User: The target is the DUF2624 domain-containing protein from Beduini massiliensis, possibly just one domain of it: MNLKENYLHIQSLTLSKLKRICQDYQCRINDYDLNIILQIIKNNVYALVTAHYHPVLYNEIEKETNISVCHQFKPIIQDSILLF

The starting binder is a nanobody: QVQLQESGGGLVQAGGSLRLSCTVSGRTSSNDISGWFRQAAGKGREFVAAMLESSGRTYHTDSVKGRFTISKDSAKNTMYLQMNSLKPEDTAVYYCAHLGPVLEGGNYYLALNWGQGTQVTVSS

The two are predicted to dock like this:
Amino acid sequence: MNLKENYLHIQSLTLSKLKRICQDYQCRINDYDLNIILQIIKNNVYALVTAHYHPVLYNEIEKETNISVCHQFKPIIQDSILLF
Amino acid sequence: QVQLQESGGGLVQAGGSLRLSCTVSGRTSSNDISGWFRQAAGKGREFVAAMLESSGRTYHTDSVKGRFTISKDSAKNTMYLQMNSLKPEDTAVYYCAHLGPVLEGGNYYLALNWGQGTQVTVSS
């Protein structure tokens, strides 16, 4: 997938889609924090599509929310579910 | 094409300091990510630090926070890793890395580029 396709796909993600994915992963993240995660993902497409740089996302999520939220969302990023 | 050249590795006693340098050549852009990784013998390559080119915002893995600092001299197109309070556990080959777009067949793709690596050995 080229960079433009990756960018367009990630920018199309919605809070509703994230909530459905979180249900499948049994995440207990409120809408406020989940929207923060969504913005972090949309602002860091390079890190999202490049596993070596996922720690940039983990650091940003933890900083803008908390360690518990980051821990719960980490498997969703690791499984690359947001790229499909 | 982005080319990376590391320098500054060596042997140092525990508690000492080293500064690694990475000279970046080629076209870069504002959304690029520059970083440092390390690989200890028999282990995978692990994240150490990164800098977002657009904001200058930096990130460090927990085990190096307060001891290592990533920085950049834009005039020299050089990234640094200042390593203080070194521990034997920091012994590894250190790689600089750059993530940015490359044009291939009329489309842009993300390319992760690596330097050749520089050995850092911390003795007790």

Where do they meet?

Model: The site includes the target's N-terminal Asn2 and Leu3 and a stretch of helices and loops from Asn44 to Lys63. The nanobody uses its three CDR loops and part of its framework. Numbering is sequential along each chain, not an antibody scheme. All structures and outcomes here are computed, so experiments might disagree.

User: Each design edits the incumbent, the best so far. What is your estimate for Asn31Arg/Tyr108Phe: does it strengthen, weaken or preserve binding?

Model: Weakens, by this estimate. CDR1 residue 31 still lies against target Tyr46, and CDR3 residue 108 keeps its side-chain contact and backbone hydrogen bond with target Leu3. Binder Leu110 even gains target Val49, so the contacts don't explain the decline.

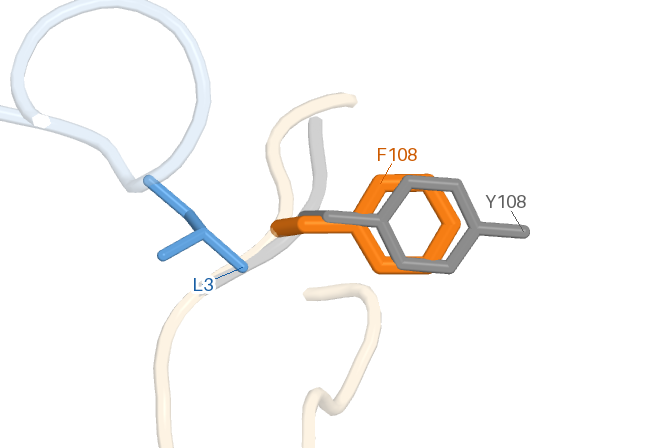
Tyr108Phe beside target Leu3, with the old side chain gray, the new one orange and target residues blue. These views use one predicted model apiece and draw its polar contacts as dashes; the description keeps to bonds found in a majority of the models.

User: Would you expect Ile33Thr/Leu99Tyr to loosen the hold on the target?

Model: Yes, the predicted hold is far looser, with no reliable placement of the binder. In the incumbent, CDR1 Ile33 meets target Ala47 and Tyr53, while CDR3 Leu99 meets target Tyr46, Thr50 and Tyr53. A polar threonine or a bulky tyrosine could each disturb this largely hydrophobic cluster.

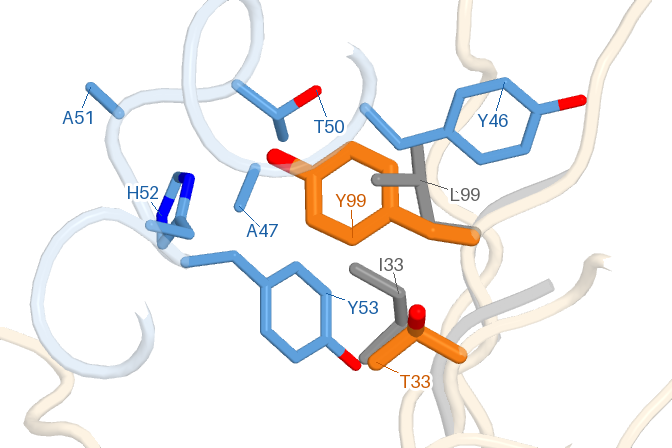
Ile33Thr/Leu99Tyr laid onto the earlier pose, near target Tyr46, Ala47, Thr50 and Tyr53.

User: Does Leu110Phe make the binder less effective?

Model: Yes, far less effective in the model, which cannot settle on a bound arrangement. CDR3 Leu110 sits against target Leu3 and Tyr46. Phenylalanine is also hydrophobic, but its broad, rigid ring may not fit there.

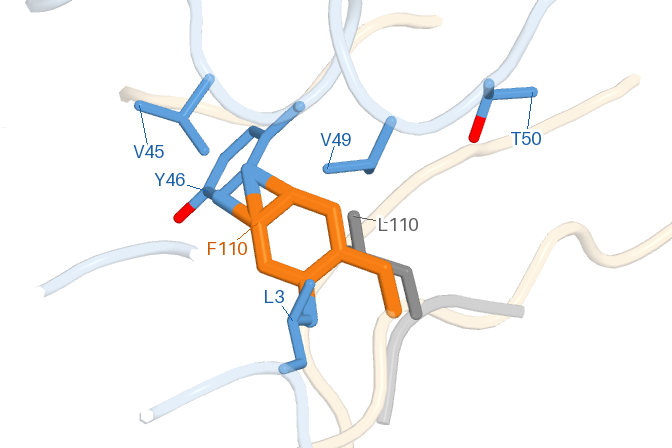
Leu110Phe among target Leu3, Val45, Tyr46, Val49 and Thr50.

User: What is your best estimate for Leu99Ile/Tyr109Phe?

Model: Much weaker binding is predicted, and the docking becomes uncertain. Isoleucine branches closer to the backbone, which may spoil the fit Leu99 has with target Tyr46, Thr50 and Tyr53. But CDR3 residue 109, which touches target Asn2 in the incumbent, also loses its hydroxyl, so either edit could be responsible.

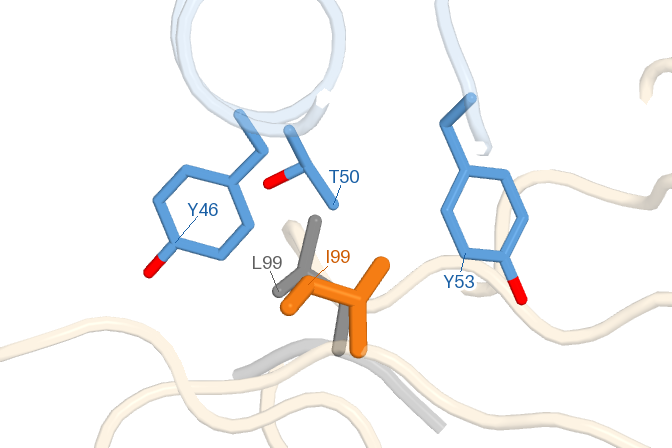
Leu99Ile beside target Tyr46, Thr50 and Tyr53.

User: Would Gly35Tyr loosen the hold?

Model: Yes, drastically in the prediction, leaving no dependable complex. CDR1 Gly35 hydrogen-bonds through its backbone to target Tyr53. Having no side chain probably lets that ring come close, and a tyrosine would compete for the space.

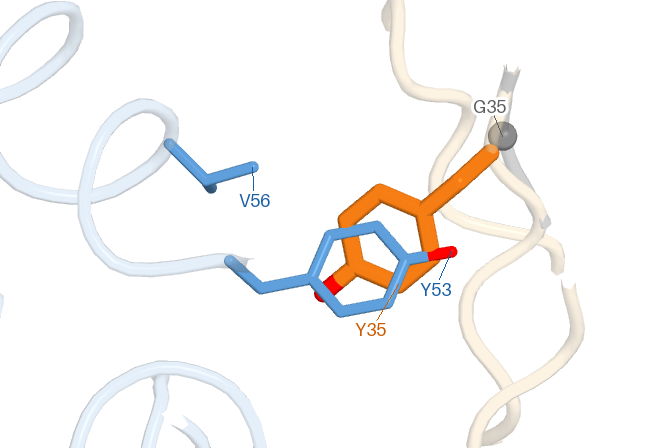
Gly35Tyr laid onto the earlier pose, near target Tyr53 and Val56.

User: Is the binder less effective with Tyr59Phe?

Model: No, it is predicted to be about equally effective, and the incumbent stays. CDR2 Tyr59 rests against target Val56, Asn59 and Glu60 and hydrogen-bonds to Glu60. Phenylalanine loses that bond and the Asn59 contact but keeps the rest, while binder Leu110 gains target Val49. The hydroxyl appears dispensable.

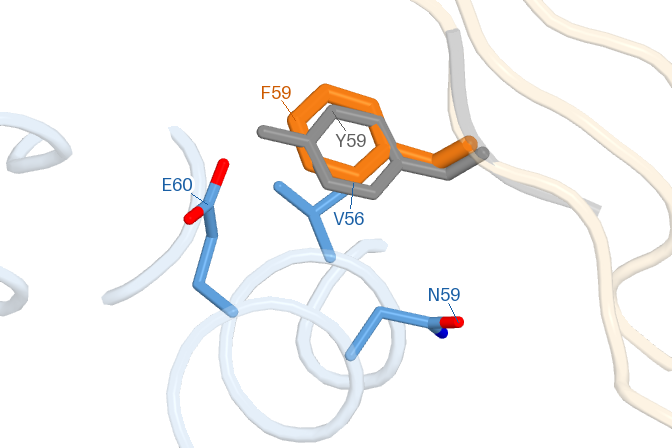
Tyr59Phe beside target Val56, Asn59 and Glu60.

User: Does Leu52Gln/Tyr108Met strengthen, weaken or preserve binding?

Model: Strengthens, by this estimate, so it becomes the incumbent. CDR2 Leu52 only grazes target Asn44 and Val56, and glutamine brushes Asn44 alone. Met108 keeps the backbone bond and side-chain contact with target Leu3, while binder Asn107 loses touch with target Asn2. A polar residue may suit the interface edge, or flexible methionine may suit Leu3, but the contacts show no clear cause.

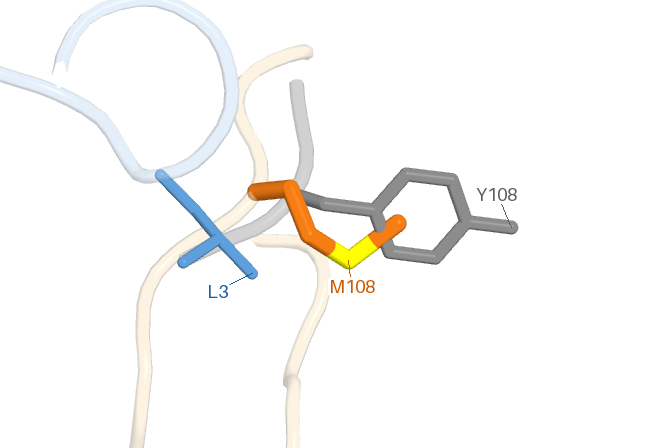
Tyr108Met beside target Leu3.

User: Would you expect Ile33Leu/Ser54Gly to loosen the hold?

Model: No, the modelled hold tightens, and both edits are carried forward. Leu33 meets target Ala47 and Tyr53 and forms a backbone hydrogen bond to Tyr53, as Ile33 does in the design it replaces. CDR2 residue 54 has no lasting target contact either way. Elsewhere, binder Phe47 gains target Val56, binder Arg57 settles against target Glu60, and the backbone of binder His60 hydrogen-bonds to target Asn59. That suggests a small reseating, which either edit might cause.

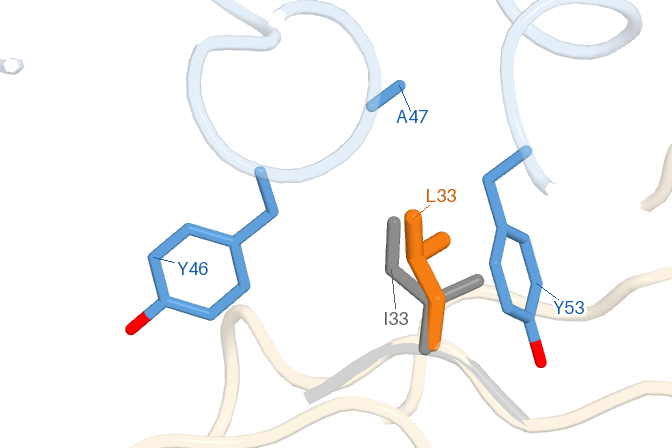
Ile33Leu beside target Tyr46, Ala47 and Tyr53.

User: Does Tyr59Met render the binder less effective?

Model: Yes, much less by prediction, and its position on the target becomes unclear. Methionine offers neither the ring that lies along target Val56, Asn59 and Glu60 nor the hydroxyl that bonds to Glu60. Since phenylalanine is tolerated earlier, the flat ring is probably what matters.

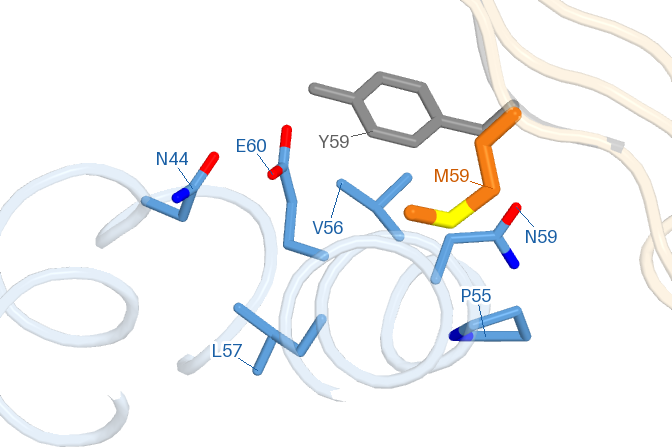
Tyr59Met laid onto the earlier pose, near target Val56, Asn59 and Glu60.

User: How do you estimate Asn31Arg alone affects binding?

Model: It weakens it greatly, by this estimate, and no trustworthy complex emerges. Binder Asn31 touches target Tyr46, where long, charged arginine may be awkward. Arginine does keep that contact in the earlier design with Tyr108Phe, which suffers less, so the cost seems to depend on the rest of the binder.

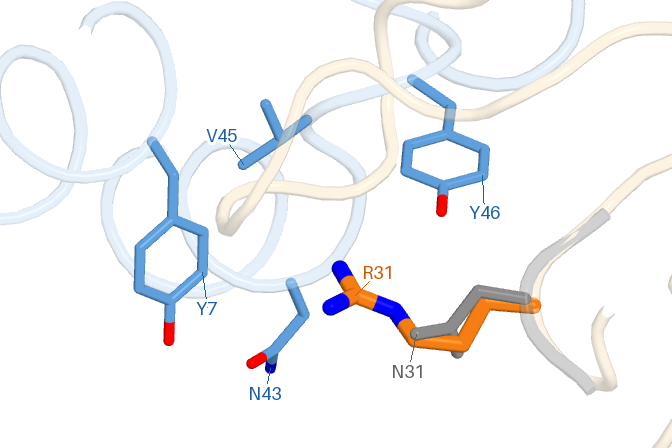
Asn31Arg laid onto the earlier pose, near target Tyr7, Asn43, Val45 and Tyr46.

User: Would Gly35Leu loosen the binder's grip?

Model: Yes, the computed grip is far looser, without a well-defined binding mode. Leucine is smaller than tyrosine, yet it probably still crowds the spot where the glycine backbone bonds to target Tyr53.

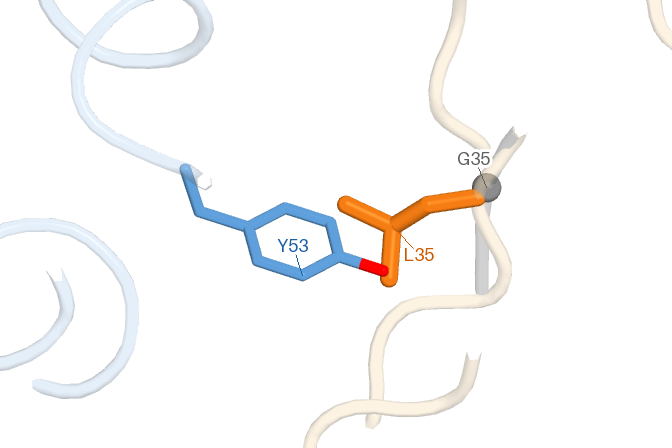
Gly35Leu laid onto the earlier pose, near target Tyr53.

User: Does Ala111Ser make it a less effective binder?

Model: No, more effective in the prediction, and this is the new incumbent. CDR3 residue 111 makes no persistent target contact before or after, and binder Arg57 loses its close fit against target Glu60. The contacts don't account for the gain. The hydroxyl might steady the loop between binder Leu110 and Leu112, which both touch the target.

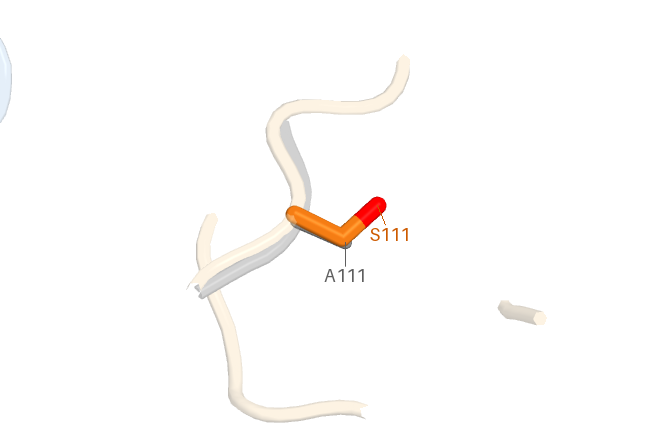
Ala111Ser, with no target residue close enough to be drawn.

User: Stronger, weaker or unchanged with Gly35Trp/Gly100Tyr?

Model: Far weaker, by this estimate, with no convincing placement. Large rings replace Gly35, whose backbone bonds to target Tyr53, and CDR3 Gly100, which skims target Tyr46. The other edits at 35 suggest tryptophan could be enough to cause this, though Tyr100 may contribute.

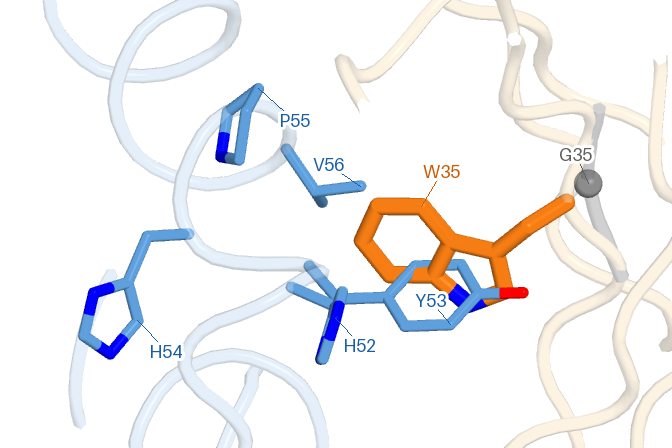
Gly35Trp laid onto the earlier pose, near target residues His52 through Val56.

User: Would you expect Gly100Arg to loosen the hold?

Model: Yes, it is predicted to loosen. Glycine's faint contact with target Tyr46 goes, and arginine finds no stable partner on the target. Glycine may allow a CDR3 shape that positions its neighbours, binder Leu99 and Pro101, against Tyr46.

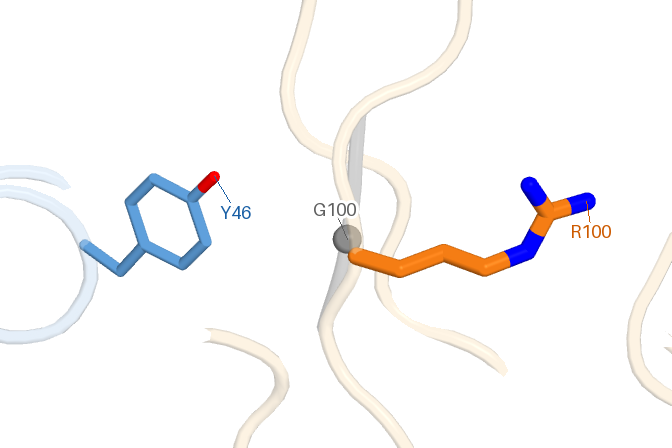
Gly100Arg near target Tyr46.

User: Is Asn107Asp/Met108Leu less effective at binding?

Model: No, about equally effective as modelled, so it is not kept. In the current incumbent, CDR3 Asn107 touches and hydrogen-bonds to target Asn2. Aspartate, lacking the amide donor, keeps the touch but loses the bond. Leu108 retains the backbone bond and side-chain contact with target Leu3.

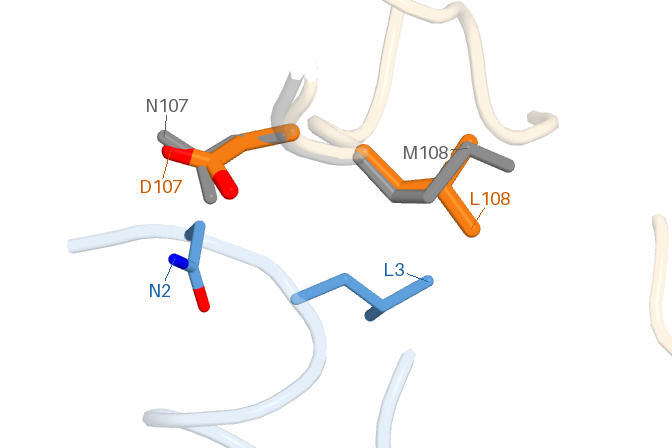
Asn107Asp/Met108Leu beside target Asn2 and Leu3.

User: What is your estimate for Met108Leu alone?

Model: It roughly preserves binding, by this estimate, and Met108 stays. Leucine meets target Leu3 as methionine does, and binder Arg57 settles back against target Glu60. A bond between backbones needs no particular side chain, which may explain the tolerance. The comparison also suggests that Asn107Asp costs little.

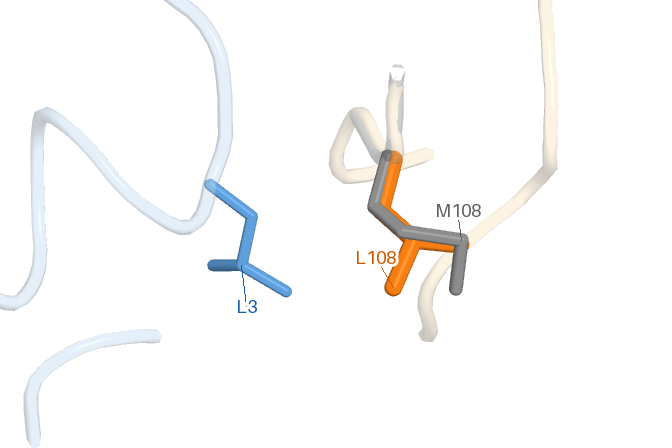
Met108Leu beside target Leu3.

User: Would Asp32Asn/Pro101Ile loosen the hold?

Model: Yes, the expected hold is much looser. CDR1 residue 32 loses its marginal contact with target Tyr46, while CDR3 Ile101 keeps proline's Tyr46 contact and adds target Leu3. Binder Arg57 moves against target Glu60, but binder Tyr109 leaves target Asn2. These shifts hardly explain so large a drop. Losing proline's rigidity or aspartate's charge might unsettle the loops.

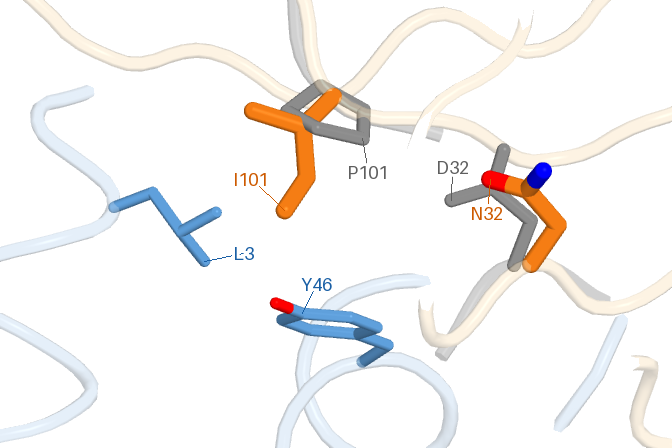
Asp32Asn/Pro101Ile near target Leu3 and Tyr46.

User: Does Asp32Ile/Ser34Ile render the binder less effective?

Model: Yes, less effective by prediction. Ile32 makes fuller contact with target Tyr46 than aspartate does, while its CDR1 neighbour at 34 only grazes target Tyr53 either way. Binder Leu33 gains target Val56, binder Phe47 gains target Tyr53, and binder Gln52 hydrogen-bonds to target Asn44. However, binder Asn31 leaves Tyr46, and Leu33 loses target Ala47 and its backbone bond to Tyr53. The added bulk may shift CDR1 out of a better fit.

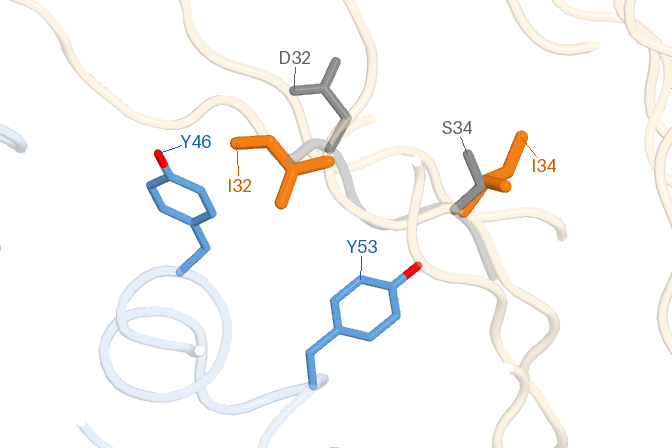
Asp32Ile/Ser34Ile near target Tyr46 and Tyr53.

User: Which design comes out best overall?

Model: The one carrying Ile33Leu/Leu52Gln/Ser54Gly/Tyr108Met/Ala111Ser. It is predicted to bind far better than the starting nanobody, with a confidently modelled interface.

Its sequence is: QVQLQESGGGLVQAGGSLRLSCTVSGRTSSNDLSGWFRQAAGKGREFVAAMQEGSGRTYHTDSVKGRFTISKDSAKNTMYLQMNSLKPEDTAVYYCAHLGPVLEGGNMYLSLNWGQGTQVTVSS

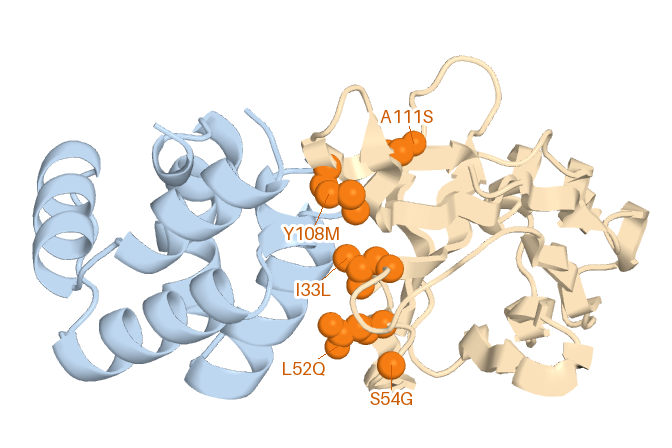
The whole final complex, with the target pale blue, the binder pale orange and side chains that differ from the start as orange spheres.

User: What does this target want from a binder?

Model: The predictions favor a close, mostly hydrophobic fit around target Tyr53 and Tyr46. Binder Leu33, Phe37, Ala50, Leu99 and Leu112 surround Tyr53, with backbone hydrogen bonds from residues 33 and 35, and glycine at 35 seems to leave the necessary room. Binder Asn31, Leu99, Pro101 and Leu110 cover Tyr46. Leucine is the best-supported choice at 99 and 110, although 99 is only tested in paired edits.

At target Leu3, they favor a backbone bond from binder residue 108, with methionine or leucine equally suitable. Along target Val56 and Glu60, they favor an aromatic ring at binder 59, its hydroxyl optional, beside the untested salt bridge from binder Arg57 to Glu60. Serine is preferred to alanine at binder 111, away from direct contact.

They disfavor bulky residues at binder 35, phenylalanine at 110, methionine at 59 and arginine at 31 or 100. Both designs that replace binder Asp32 also fare worse, though each carries a second edit. Both add hydrophobic contacts too, so extra contact alone is no guide to better predicted binding.